Ranking nanobody variants against a Fis family regulator

The target is a Fis family transcriptional regulator from Aquisalimonas.

Target sequence: MNESERKNLEHELNATLGRACEAARGEIPGFQWVTHVMEYGEVTTNIHVVWVFDSNRHLAEALRAGHEAYLNHLTEEALEAAGVTVSDIRQHVDFDSEEECARAHGGDWKLRLTSEPEHVH

Starting nanobody, numbered sequentially rather than by an antibody scheme: QLQLVESGGGLVQAGGSLRLSCTASGSGIRMGWFRQGPGKEREFVASIKWDLGITYYVDSVKGRFTISRDNAKNTLYLQMNSLKSEDTAVYYCAAGRFPKGGNAGLWGKGTRVTVSS

The two are predicted to dock like this:
């Protein structure tokens, strides 16, 4: 996928995931927003979608209530609407919280979503 | 120095159990287990988002394998029950951001598991 095609896909994903976000808004206590990360390489293996909650408690409650399956479904539909089909949606969906980002990364989501384990010589 | 050290591999009969351990000198956002069988590519087995406790499993191990961690010991575990010959592999501890793909930025040396029939 060339850079122009990548930019077009990013734009389309923003739109389809934005609609998925609106569908979930108000349905799940503590849910705040959704984002995606595309690593370089094949999109069907390198696309990751992260659903973000306000707190660790609300996130844990949402998972116990079975909302993971619902959010996986919404994610799969959003990806398909953007022309992306993956073999196992569960490998492309992750969950996180503002509370944990604040604790571990000072609230800096760009850092949290792009950071790697530190390597020290 | 960030390091991952696996242990607990060995020879076990089919239907048996084994517990793998991985001691880490630091942590990633997600840690997990991958395996590589003879003549096969490395494949994902299970992962856990370290501080949140969120787990994923490949379908072939669901209900048989359990991933867990001990924060106090900075140790990741894989409890393997009802082992099958297909589970024979070198098992690798990994740290990264996402459950599958190229975000395992750090790998251990591996521990060998052999399941005999």
């Amino acid at each position: 996928m060339n850079e122009s095609e990548r930019k077009n896909l990013e734009h389309e994903l923003n739109a389809t995931l934005g609609r998925a976000c609106e569908a979930a808004r108000g349905e799940i206590p503590g849910f705040q927003w959704v984002t995606h990360v595309m690593e370089y390489g094949e999109v069907t293996t390198n696309i990751h979608v992260v659903w973000v909650f306000d707190s660790n408690r609300h996130l844990a409650e949402a998972l116990r209530a079975g909302h993971e399956a619902y959010l996986n479904h919404l994610t799969e539909e959003a990806l398909e609407a953007a022309g992306v089909t993956v073999s196992d949606i569960r490998q492309h969906v992750d969950f996180d919280s503002e509370e944990e980002c604040a604790r571990a990364h000072g609230g800096d989501w760009k850092l949290r979503l792009t950071s790697e384990p530190e390597h020290v010589h | 120095q960030l390091q991952l050290v696996e242990s607990g591999g060995g020879l076990v009969q089919a239907g048996g159990s084994l517990r793998l351990s991985c001691t880490a000198s630091g942590s990633g956002i997600r840690m997990g287990w991958f395996r590589q069988g003879p003549g096969k590519e490395r494949e994902f087995v299970a992962s856990i988002k370290w501080d949140l406790g969120i787990t994923y499993y490949v379908d072939s191990v669901k209900g048989r394998f359990t991933i867990s961690r001990d924060n106090a010991k900075n140790t990741l575990y894989l409890q393997m029950n009802s082992l099958k010959s297909e589970d024979t592999a070198v098992y690798y501890c990994a740290a990264g951001r996402f459950p599958k793909g190229g975000n395992a930025g750090l790998w251990g040396k591996g521990t060998r598991v052999t399941v005999s029939s």

Every structure and every change in binding described here is predicted, not measured.

Round 1 makes the mutation K100→R in the binder's CDR3 loop. Swapped into the starting design, it leaves predicted binding about the same. Lysine rests against target Q91 and so does arginine, while binder L2 picks up a contact with target E118. Both side chains are long and positive, which probably makes them interchangeable here. The start remains the working design.

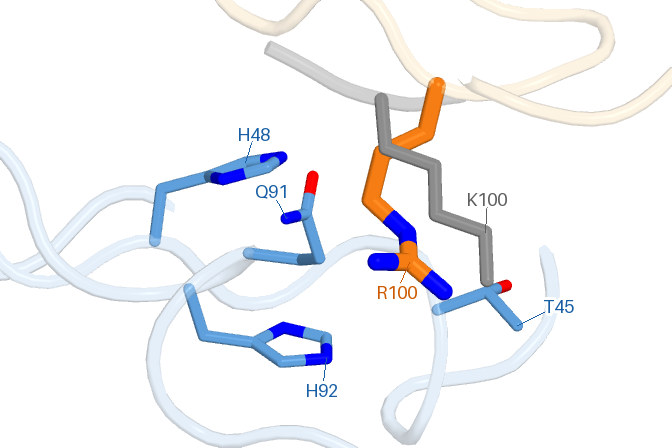
K100→R near target T45, H48, Q91 and H92, with the old side chain gray, the new one orange and the target's residues blue. Throughout, dashed lines are the polar contacts of just the one model drawn; the text counts only contacts that most of the models share.

Round 2 pairs K49→R in CDR2 with P99→L in CDR3. For this pair, predicted binding is steady. Like lysine, R49 forms salt bridges with target D94 and D96, but it trades packing against them for a hydrogen bond to the target's F95 backbone. Neither residue at binder position 99 holds a lasting contact. Elsewhere, binder R97 gains salt bridges to target D94 and D96, while binder I54 loses touch with target F95. Neither mutation is kept.

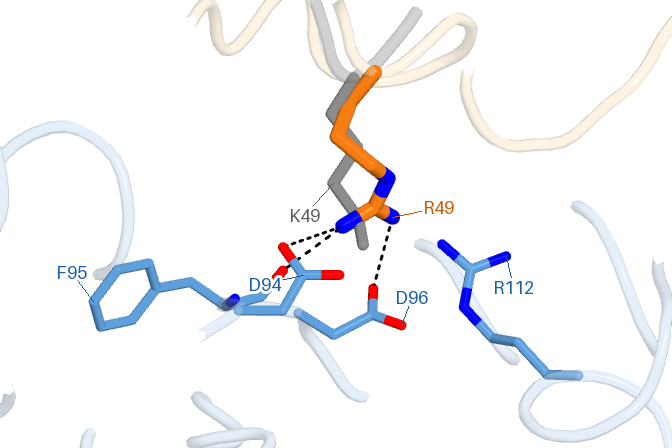
K49→R with target D94, F95, D96 and R112.

Round 3 tests K49→R alone. After this mutation, the binder is expected to lose affinity relative to the working design. Lysine fits against the target's acidic D94 and D96, whereas the arginine variant cannot be placed reliably. Positive charge alone is apparently not enough. Comparison with round 2 suggests that P99→L offsets a cost of the broader arginine group. K49 stays.

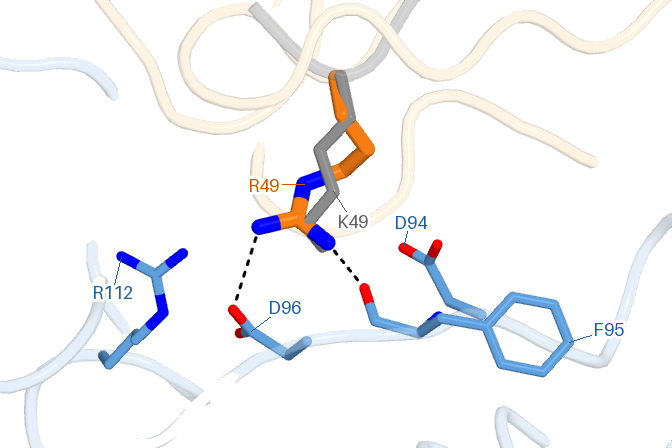
K49→R as a single mutation, beside target D94, F95, D96 and R112.

Round 4 makes Y56→N, just past CDR2. Introduced into the working design, it does not appreciably alter predicted binding. Tyrosine lies against target R90 and hydrogen bonds to the backbone of target V93; the shorter asparagine only grazes target E68 and R90. Binder F98 meanwhile gains contact with target V50. The aromatic ring seems dispensable, but the mutation is not adopted.

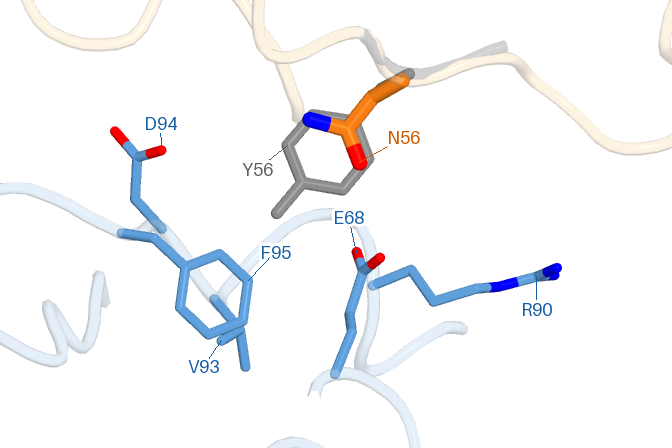
Y56→N among target E68, R90, V93, D94 and F95.

Round 5 combines I29→Y in CDR1 with G105→A in CDR3. For these mutations, predicted binding is much lower. In the working design, I29 leans on target R112 and G105 just brushes target E116. The variant has no dependable modelled position. A bulky ring may crowd the space isoleucine fills, but the two effects cannot be separated, and both mutations are dropped.

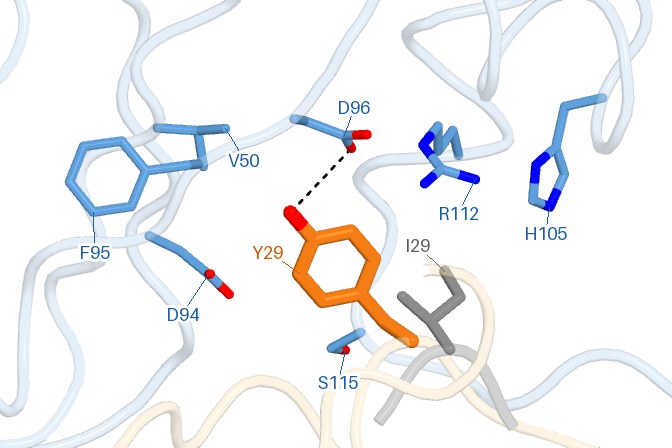
I29→Y with nearby target residues including D94, D96, H105 and R112.

Round 6 makes L52→I in CDR2. After the swap, the binder shows a loss in predicted affinity. Leucine nestles among target N56, L59, D96 and E100, and where isoleucine would sit is uncertain. The two are equal in size and similarly hydrophobic, but isoleucine branches closer to the backbone, so shape is the likely issue. L52 stays.

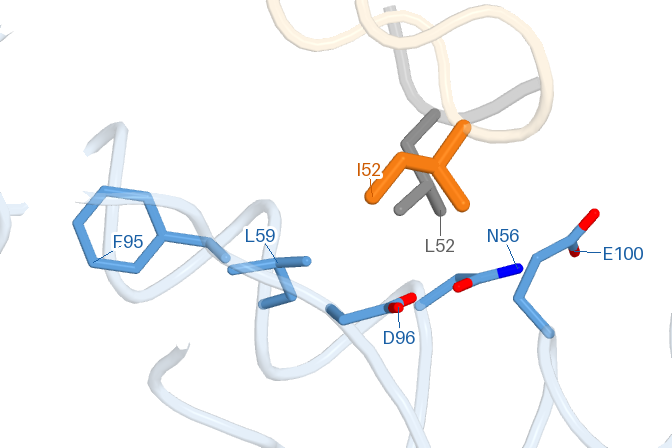
L52→I with target N56, L59, F95, D96 and E100.

Round 7 makes P99→Q in CDR3. Swapped into the working design, it severely impairs predicted binding. Proline has no persistent target contact here, and the variant yields no trustworthy complex, so contacts do not explain the loss. Since leucine is tolerated in round 2, glutamine's polarity is a more plausible cause than the loss of proline's rigidity alone. The mutation is set aside.

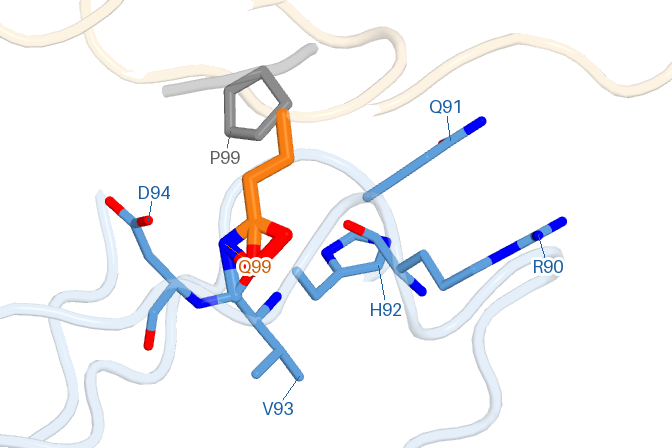
P99→Q beside the target stretch from R90 to D94.

Round 8 changes the neighboring residue, F98→R. For this mutation, computed binding is essentially unchanged. Arginine lies against target H48 as phenylalanine does, although binder R97 stops packing against target L113. Arginine's flat guanidinium group can stack much like a ring, which may explain the tolerance. The working design keeps F98.

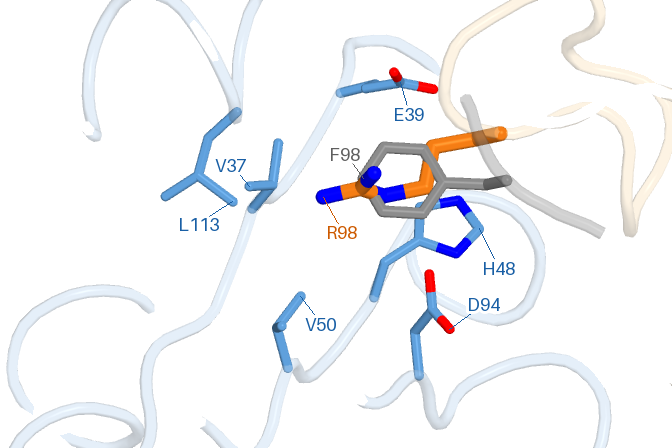
F98→R with target V37, E39, H48, V50, D94 and L113.

Round 9 combines F98→H and G102→I, both in CDR3. After these mutations, predicted affinity is on a par with the working design. Histidine preserves the packing against target H48, extends it to target E39 and hydrogen bonds to both. Binder position 102 makes no stable contact either way, and binder R97 again loses its packing with target L113. The new hydrogen bonds may only repay the cost of taking polar groups out of water. Neither mutation is carried forward.

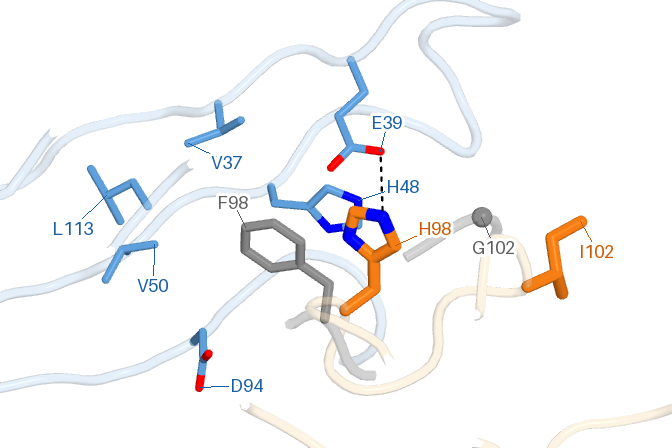
The F98→H and G102→I variant, with target residues including V37, E39, H48 and V50.

Round 10 makes R97→G in CDR3. Placed in the working design, it sharply weakens predicted binding. Arginine hydrogen bonds to the backbone of target L113, T114 and S115, packs against L113 and T114, and forms a salt bridge with target E116. Glycine has no side chain to offer, and the variant finds no convincing position. Lost interactions and a floppier loop could both contribute. R97 stays.

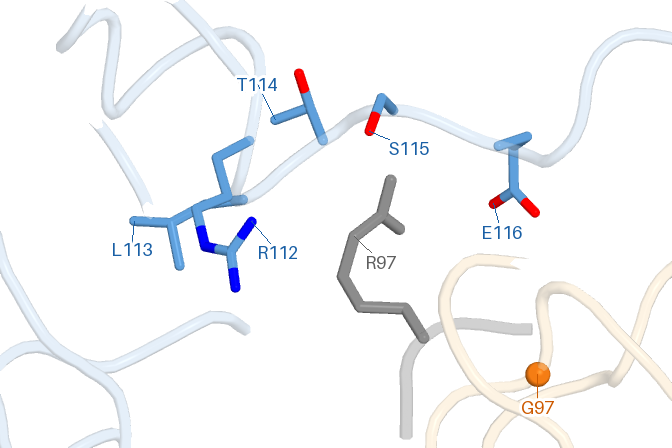
R97→G, with the variant laid onto the earlier design's pose beside target R112 through E116.

Round 11 makes G28→S in CDR1. For this mutation, predicted binding is higher. Glycine has no regular partner on the target, whereas serine sits against target P117; elsewhere, binder L52 loses contact with target N56. A small side chain probably fills a gap beside the proline ring, and it may also steady the binder's loop. S28 joins the working design.

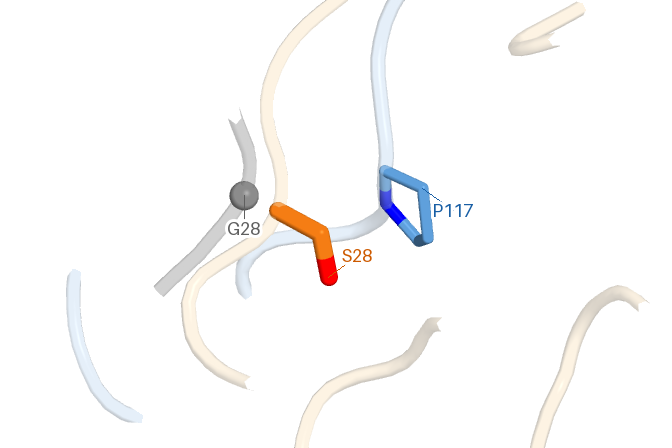
G28→S next to target P117.

Round 12 makes I54→S in CDR2. After this mutation, the binder shows a large loss in predicted affinity. Isoleucine covers a hydrophobic patch formed by the target's helical L59 and L63 and its strand residue F95. No reliable arrangement emerges with serine, which is presumably too small and polar to bury that surface. I54 stays.

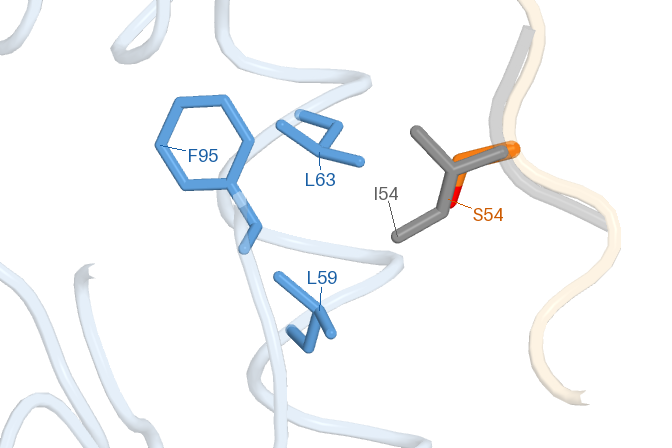
I54→S, with the variant laid onto the earlier design's pose near target L59, L63 and F95.

Round 13 makes L52→V in CDR2. Swapped into the working design, it greatly reduces predicted binding. Leucine now rests against target D96 and E100, while the valine variant's placement is unresolved. Valine branches near the backbone like isoleucine and is smaller still. Taken with round 6, this suggests that the site needs leucine's reach and more distant branch point, and L52 is retained.

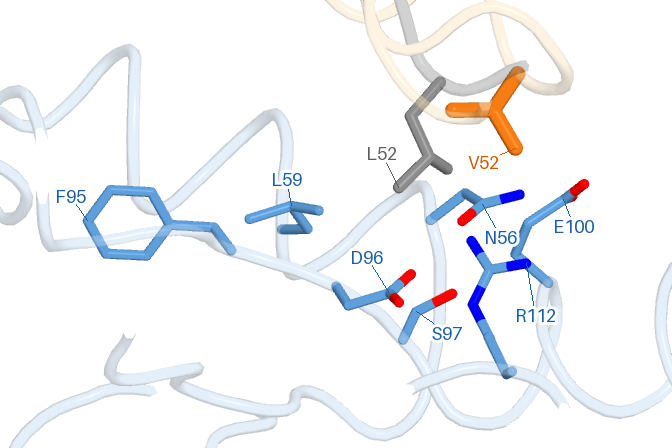
L52→V with target residues including N56, L59, D96 and E100.

Round 14 makes K49→Y, also in CDR2. For this mutation, predicted binding is far lower. Lysine forms salt bridges with target D94 and D96, which neutral tyrosine cannot do, and the variant gives no credible complex. With arginine alone also unfavorable, the site appears to prefer a side chain that is both positive and slender. K49 stays.

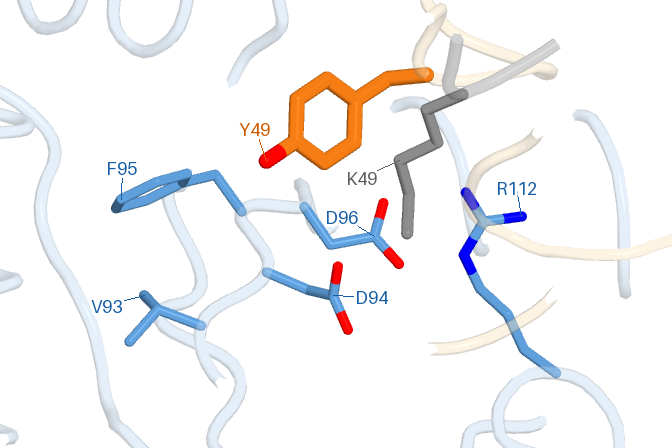
K49→Y with target V93, D94, F95, D96 and R112.

Round 15 combines Y56→M, just past CDR2, with G105→S in CDR3. After these mutations, the binder is expected to gain affinity over the working design. By now tyrosine only skims target E68, V93, D94 and F95, whereas methionine settles against target R90, perhaps because a flexible chain adapts well to arginine's hydrocarbon stem. Binder position 105 has no consistent contact before or after. Binder F44 and P99 gain contact with target Q91, though some CDR2 packing is lost. Neither mutation can be credited alone, and both enter the working design.

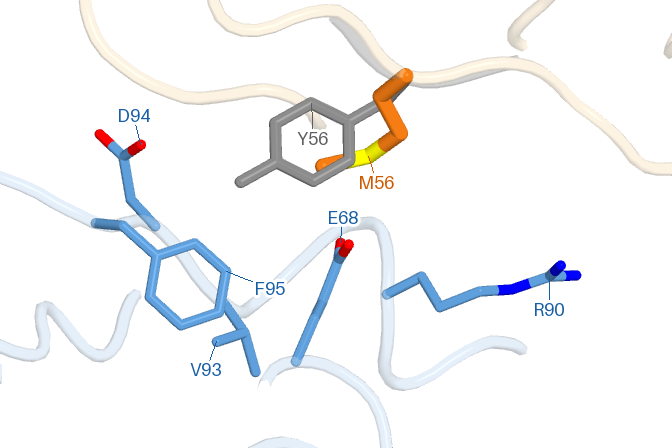
Y56→M among target E68, R90, V93, D94 and F95.

Round 16 makes P99→L in CDR3, this time by itself. Swapped into the working design, it boosts predicted binding. Proline at this stage touches target Q91 and D94, yet leucine keeps no firm target contact, so the benefit is probably indirect. Binder M56 gains contact with target Q91, and binder R97 gives up a hydrogen bond to the target's L113 backbone while forming salt bridges with target D94 and D96. The same R97 shift appears in round 2, suggesting that leucine lets the loop turn arginine toward these acids. L99 is kept.

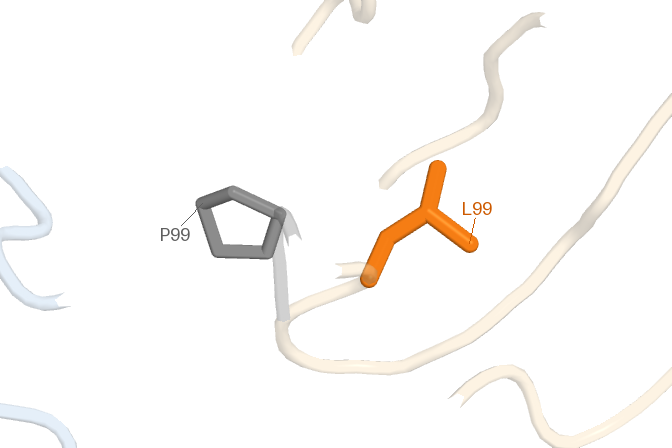
P99→L, with the old binder laid onto the new pose and no target residue close enough to be drawn.

The best design overall carries G28→S, Y56→M, P99→L and G105→S. It ranks far above the start in predicted binding, and its interface is modelled with confidence.

Final sequence: QLQLVESGGGLVQAGGSLRLSCTASGSSIRMGWFRQGPGKEREFVASIKWDLGITMYVDSVKGRFTISRDNAKNTLYLQMNSLKSEDTAVYYCAAGRFLKGGNASLWGKGTRVTVSS

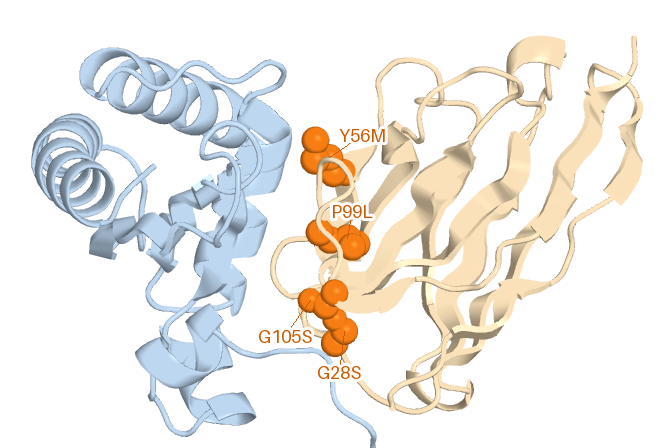
The whole final complex, with the target pale blue, the binder pale orange and the side chains that differ from the start as orange spheres.

The predictions favor a binder that brings positive charge to the target's acidic strand residues. Binder K49 and R97 pair with target D94 and D96, and binder R30 also pairs with D94. Beside them, shape appears to matter: leucine is preferred at binder position 52, against target E100, and a hydrophobic isoleucine at 54, over target L63 and F95.

Around this center, the favored binder has a small serine at 28 against target P117 and a leucine at 99 that seems to act through its loop. Methionine at 56, against target R90 and Q91, is favored together with serine at 105, which in the final model hydrogen bonds to target E116. Binder positions 98 and 100, near target H48, are more forgiving, accepting the flat groups tried at 98 and either long positive side chain at 100.

The predictions argue against glycine at binder position 97, tyrosine or an unaccompanied change to arginine at 49, side chains that branch near the backbone at 52, a small polar residue at 54, glutamine at 99, and the pairing of tyrosine at 29 with alanine at 105.